Editing an antibody Fv against a Bacillaceae PepSY domain

A tryptophan sat on one strand of the target, a PepSY domain-containing protein from Bacillaceae, with charged residues on the strands and loops around it. Nothing here was tested at the bench: structures, outcomes and effects on binding were all model predictions.

Target sequence: MAWKKWLVGVAVGAAAVCAIRAASRPALLPPEKALAMAKQSLSGTRPIRGSWIQSAPERYEKNGLTYTVYRGGICRDDRDDEFWVNAYTGTIVDTKPL

Starting Fv: VH: EVQLVQSGPELKKPGASVKVSCKASGYTFTHKAMNWVRQAPGQGLEWMGWIAGGTGAPTYADDFKGRFVFSLDTSVSTAYLQISSLKAEDTAVYYCERMFSPGNWGQGTLVTVSS VL: DIQVTQSPSSLSASVGDRVTITCITSTDVYNGLNWYQQKPGKVPKLLISGADLLEPGVPSRFSGSGSGTDFTLTISSLQPEDVATYYCLQIYNKLRTFGQGTKVEIK

Numbering ran sequentially along each chain. Binder residues carry the label VH or VL, and all others belong to the target. Each step was made on the template, the best design up to that point, and compared with it. The starting Fv had no reliable docked position.

Step 1 put threonine in place of VL Ser49, in the framework, and the rank stayed about level. Neither version settled on the target, so no contacts could be compared. The serine was retained.

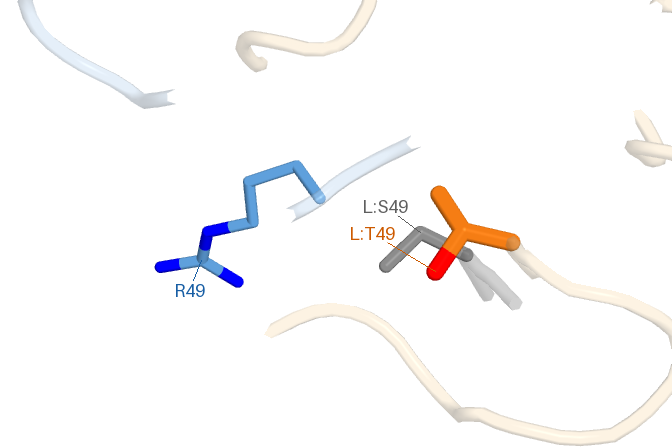
Threonine in place of VL Ser49 near target Arg49, with the old side chain gray, the new one orange and target residues blue. Each close-up shows one of several predicted models, with close polar atoms joined by dashes; the description keeps to bonds found in a majority of the models.

With asparagine in place of VH Phe100, in CDR-H3, step 2 ranked lower and was dropped. A large hydrophobic ring had become a small polar amide, but without a dependable pose the loss could not be traced to any contact.

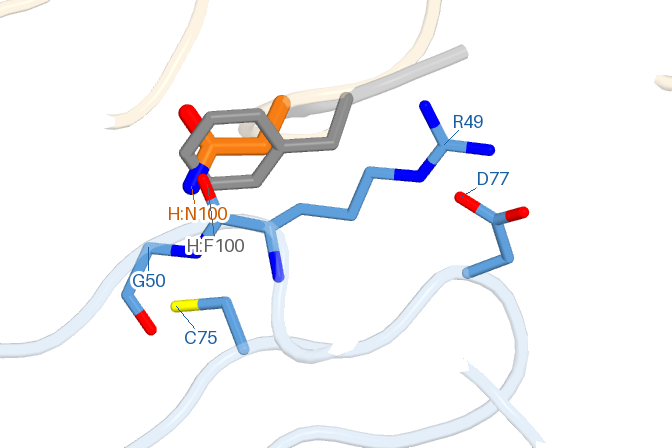
Asparagine in place of VH Phe100, with target Arg49, Gly50, Cys75 and Asp77.

Step 3 combined serine in place of VH His31 (CDR-H1), leucine in place of VH Met99 (CDR-H3) and arginine in place of VL Lys94 (CDR-L3), and ranked lower. Docking remained uncertain, and no single edit could be blamed. All three were discarded.

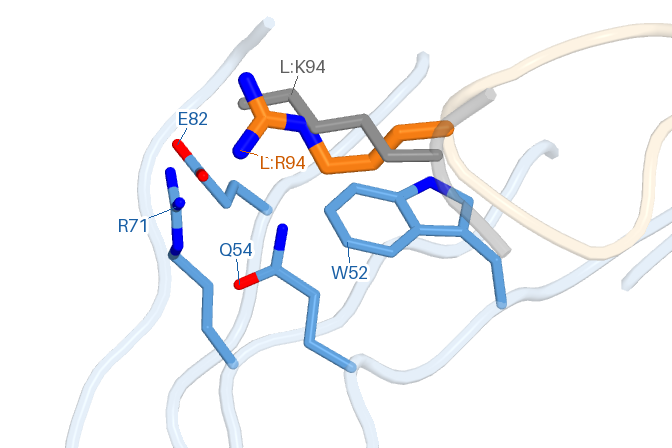
Arginine in place of VL Lys94, with target Trp52, Gln54, Arg71 and Glu82.

Tryptophan in place of VL Ser49 ranked higher in step 4 and entered the template. The Fv now took a defined position, with the indole lying against Pro47 and Arg49. A broad aromatic face suits both a proline ring and an arginine side chain, and probably supplied surface that serine and threonine were too small to offer.

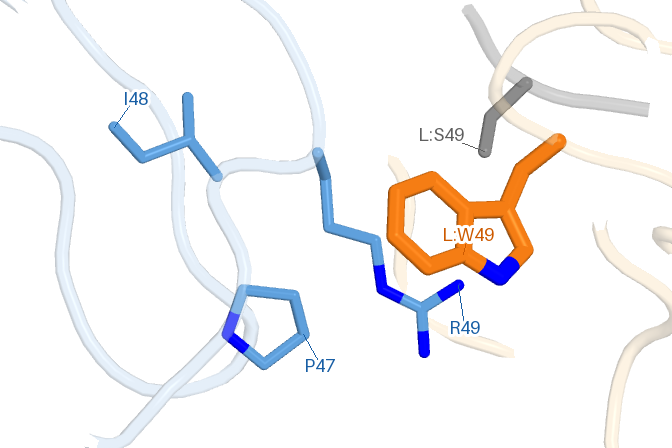
Tryptophan in place of VL Ser49, with target Pro47, Ile48 and Arg49.

Step 5, glycine in place of VH Ser101 in CDR-H3, ranked higher and was kept. The serine had hydrogen-bonded to the backbone of Asp77, whereas glycine only grazed Asp77 and Arg49. However, VH Phe100 now rested on both residues, and VH Gly53 gained a backbone hydrogen bond with Leu98. Glycine may have let the loop seat its phenylalanine better.

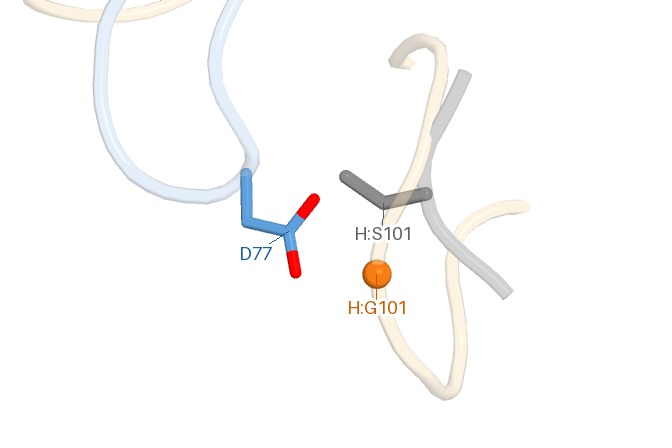
Glycine in place of VH Ser101, beside target Asp77.

Step 6 introduced asparagine in place of VH Gly53, aspartate in place of VH Thr55 and serine in place of VH Phe100, and ranked far lower. The two CDR-H2 positions had made backbone hydrogen bonds with Leu98, and the ring had covered Arg49, Cys75 and Asp77. With both patches altered, the variant had no reliable pose and was set aside.

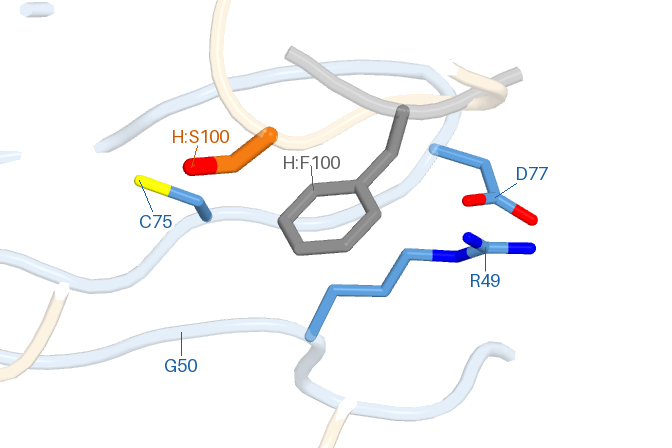
Serine in place of VH Phe100, with target Arg49, Gly50, Cys75 and Asp77.

Phenylalanine in place of VH Gly54, histidine in place of VL Tyr30 and arginine in place of VL Glu55 made up step 7, which ranked far lower. The phenylalanine kept the backbone bond to Leu98 and added packing on Pro97, but the histidine lost the tyrosine's contact with Glu32. In CDR-L2, a salt bridge to Arg49 gave way to two neighboring positive charges. That repulsion was a plausible cause, though never isolated. The template stood.

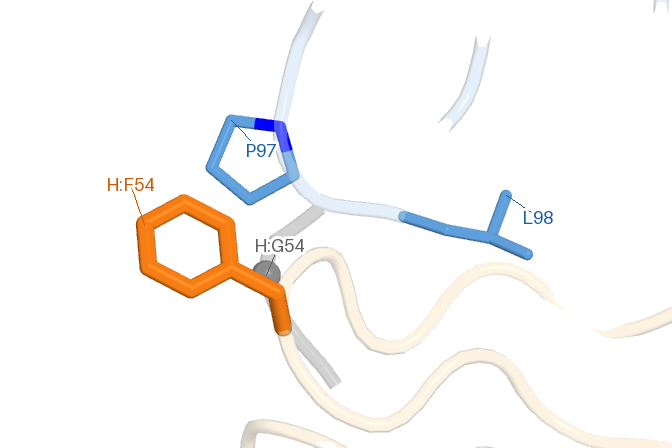
Phenylalanine in place of VH Gly54, with target Pro97 and Leu98.

Step 8 tried isoleucine in place of VH Ala33, tyrosine in place of VH Gly54 and asparagine in place of VH Gly101, and ranked about the same. Isoleucine added packing on Asp80 and Leu98, tyrosine on Pro97 and Leu98, and asparagine hydrogen-bonded to the Asp77 backbone. Meanwhile VH Gly53 lost its bond to Leu98 and VH Arg98 its bond to Asp77. Gains and losses may have cancelled, and the edits were not adopted.

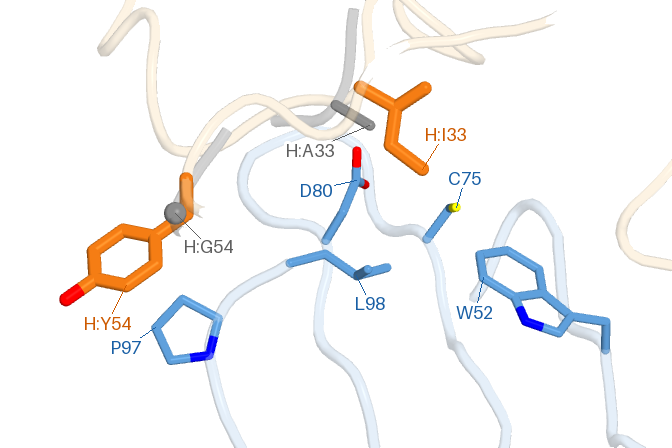
Isoleucine in place of VH Ala33 and tyrosine in place of VH Gly54, with target Trp52, Cys75, Asp80, Pro97 and Leu98.

Arginine in place of VL Ile91, in CDR-L3, ranked far lower in step 9 and was not kept. Packing on Gly50 was exchanged for a hydrogen bond to the Ser51 backbone, and VL Tyr92 gained a backbone bond with Ile53. But VL Lys94 now lay near Arg71, like charge against like, and VH Phe100 left Asp77. These shifts may have outweighed the new bonds.

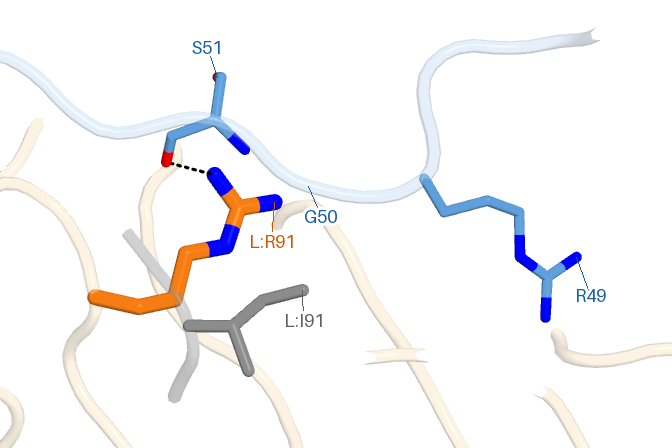
Arginine in place of VL Ile91, with target Arg49, Gly50 and Ser51.

In step 10, histidine in place of VH Pro102 ranked far lower and was rejected. The proline had made no lasting contact, while histidine touched and hydrogen-bonded to Asp77. Yet VH Phe100 shifted from Asp77 toward Gly50, and VH Gly53 lost its bond to Leu98. The proline's value may have lain in shaping CDR-H3.

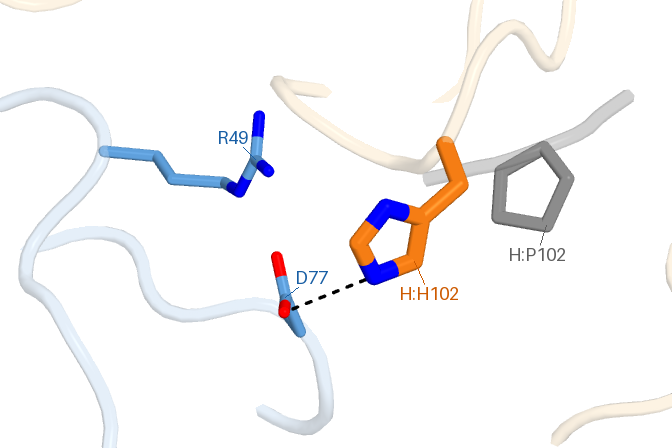
Histidine in place of VH Pro102, with target Arg49 and Asp77 and the old binder laid onto the new pose.

Step 11 placed glutamine in place of VL Tyr92 and ranked lower, so tyrosine stayed. Its ring had brushed Glu32, Leu35, Ser51 and Trp52. Glutamine no longer reached Glu32, and VH Phe100 lost Asp77. Even a lightly engaged ring perhaps helped fill the space between the target's helix and strand.

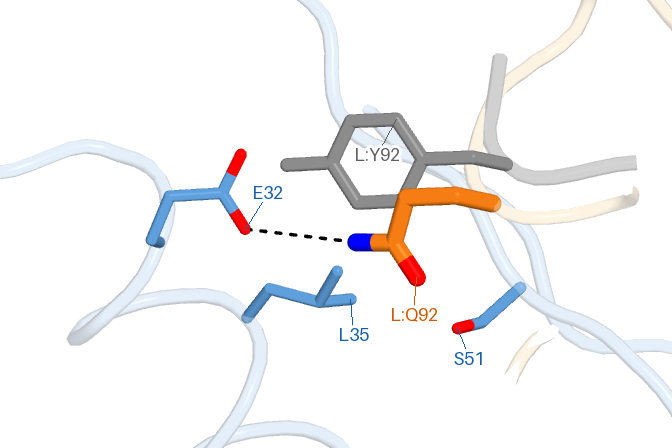
Glutamine in place of VL Tyr92, with target Glu32, Leu35 and Ser51.

Serine in place of VL Trp49, a reversion, ranked far lower in step 12. Serine scarcely reached Arg49, which the indole had covered, and VH Phe100 moved from Asp77 toward Gly50. This supported the reading that a large side chain was needed here, and tryptophan remained.

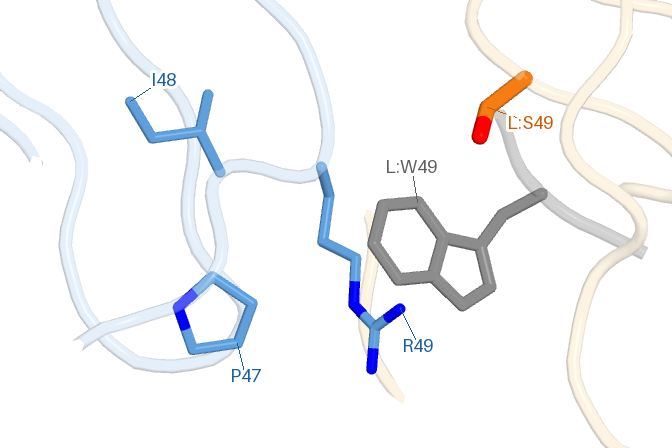
Serine in place of VL Trp49, with target Pro47, Ile48 and Arg49.

Step 13 tested leucine in place of VH Phe100; it ranked lower and was dropped. Packing on Arg49, Cys75 and Asp77 dwindled to a faint touch on Asp77, and VH Gly53 lost its bond to Leu98. Since asparagine had also fared worse, the ring's size and flatness seemed to matter beyond hydrophobicity alone.

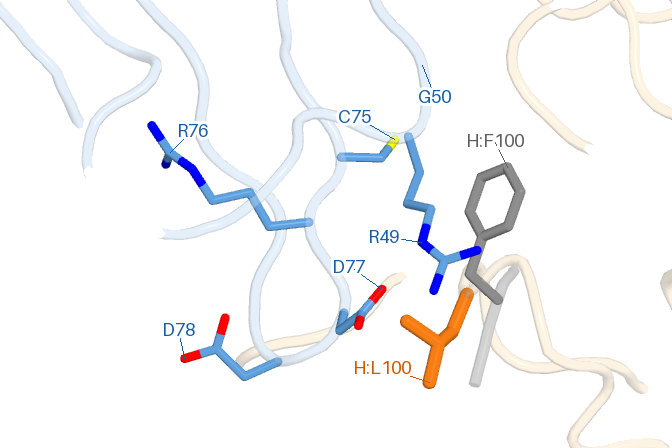
Leucine in place of VH Phe100, with target Arg49, Gly50, Cys75 and Arg76 through Asp78.

With serine in place of VH Lys32, in CDR-H1, step 14 ranked far lower and no longer docked convincingly. The lysine had run alongside Asp77 through Asp80, hydrogen-bonding to the Arg76 backbone and forming a salt bridge with Asp80. Serine had neither the reach nor the charge for this aspartate-rich stretch, which likely explained the fall. Lysine was retained.

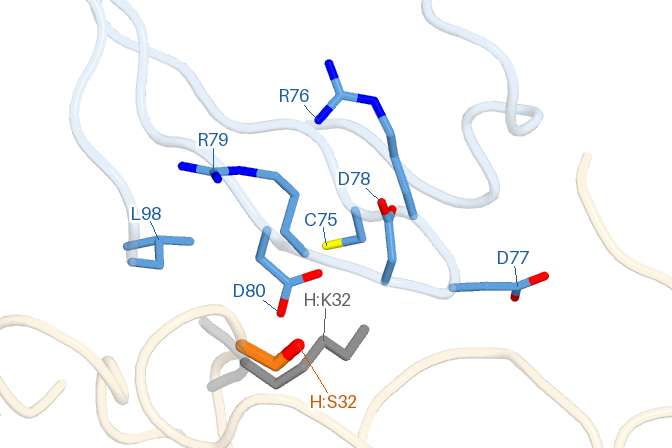
Serine in place of VH Lys32, with target Cys75 through Asp80 and Leu98.

Step 15 brought arginine in place of VH Lys32, proline in place of VH Ala52 and arginine in place of VH Gly53, and ranked far lower. The pose became unreliable, putting in doubt the lysine's network, the alanine's packing on Leu98 and the glycine's backbone bond to it. Keeping a positive charge did not save the set, though the CDR-H2 edits could have been responsible. None was kept.

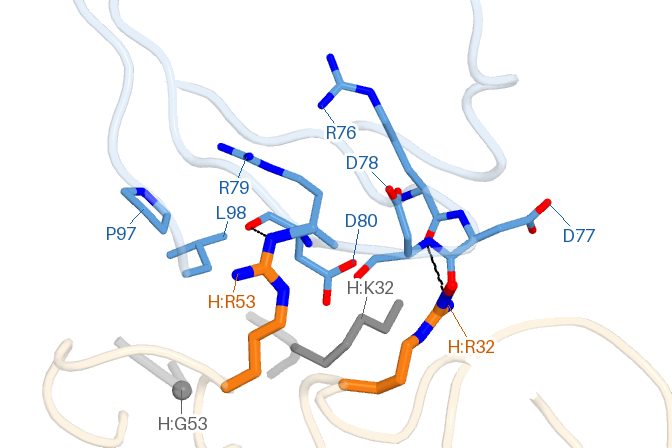
Arginine in place of both VH Lys32 and VH Gly53, with target Arg76 through Asp80, Pro97 and Leu98.

Arginine in place of VL Asp28, glycine in place of VL Tyr30 and isoleucine in place of VL Lys94 together ranked higher in step 16 and became the template. In CDR-L1, the aspartate had made no steady contact; arginine formed a salt bridge with Glu32, while glycine gave up most of the tyrosine's packing there. Isoleucine kept the lysine's contact with Trp52 and added Gln54. VL Tyr92 gained hydrogen bonds to the backbones of Glu32 and Ile53, and VH Phe100 traded Asp77 for Gly50. Better charge matching may have helped, but the credit belonged to the group.

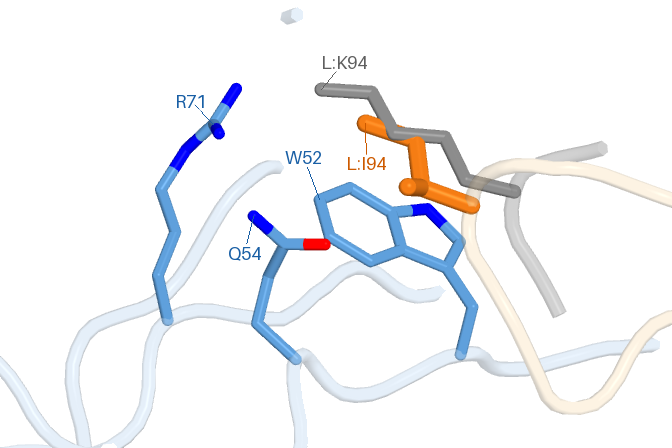
Isoleucine in place of VL Lys94, with target Trp52, Gln54 and Arg71.

Step 17 joined threonine in place of VH Ala33, arginine in place of VL Ile91 and aspartate in place of VL Asn93; it ranked higher and was carried forward. Threonine kept the alanine's backbone bond to Asp80, added a side-chain hydrogen bond to it, and lay against Asp80 and Leu98. Arginine turned light contacts into a bond to the Ser51 backbone, while aspartate only skimmed Trp52 through Ser55. The same arginine had done badly alone in step 9. Perhaps the intervening removal of VL Lys94 made it tolerable, or its companion edits compensated.

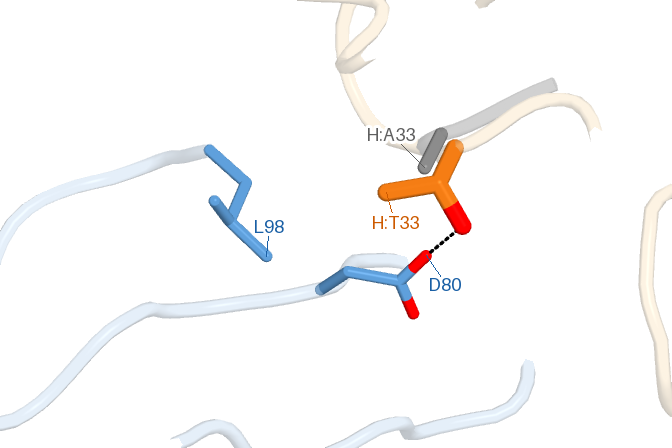
Threonine in place of VH Ala33, with target Asp80 and Leu98.

Tyrosine in place of VH Gly53 ranked far lower in step 18 and was discarded. Glycine had only grazed Leu98, yet the variant had no trustworthy pose. Every design that replaced this glycine shared that fate, suggesting tight space or a backbone conformation that favored glycine.

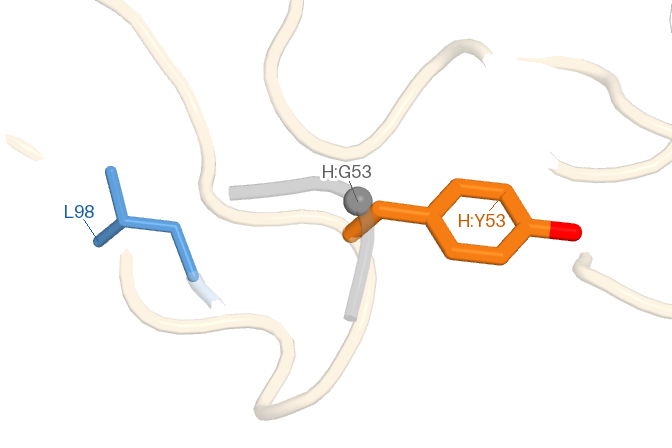
Tyrosine in place of VH Gly53, near target Leu98, with the variant laid onto the earlier design's pose.

The best design overall came from step 17. It ranked far higher than the start and had a confidently predicted interface. It carried VH Thr33 and VH Gly101, together with VL Arg28, VL Gly30, VL Trp49, VL Arg91, VL Asp93 and VL Ile94.

Final Fv: VH: EVQLVQSGPELKKPGASVKVSCKASGYTFTHKTMNWVRQAPGQGLEWMGWIAGGTGAPTYADDFKGRFVFSLDTSVSTAYLQISSLKAEDTAVYYCERMFGPGNWGQGTLVTVSS VL: DIQVTQSPSSLSASVGDRVTITCITSTRVGNGLNWYQQKPGKVPKLLIWGADLLEPGVPSRFSGSGSGTDFTLTISSLQPEDVATYYCLQRYDILRTFGQGTKVEIK

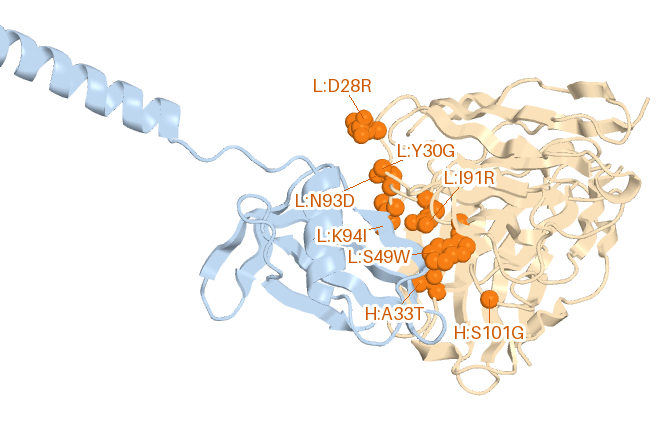
The whole final complex, with the target pale blue, the binder pale orange and side chains that differ from the start as orange spheres.

The predictions favored aromatic rings around the target's Arg49, from VL Trp49 and VH Phe100, with VL Glu55 supplying the opposite charge. At Asp80 they favored the long, positive VH Lys32 beside a hydrogen-bonding VH Thr33. VH Gly54 and VH Thr55 met Leu98 through backbone bonds, while VH Gly53, VH Gly101 and VH Pro102 seemed useful for loop shape. Toward the helix, the preferred design set a positive VL Arg28 against Glu32 and an aromatic VL Tyr92 against Leu35 and Ile53. Hydrophobic VH Trp50 and VL Ile94 covered Trp52, and the value of VL Arg91 at Ser51 depended on context. The predictions disfavored shrinking the rings or the lysine, adding a side chain at VH position 53 and, less certainly, placing positive charge close to Arg49 or Arg71.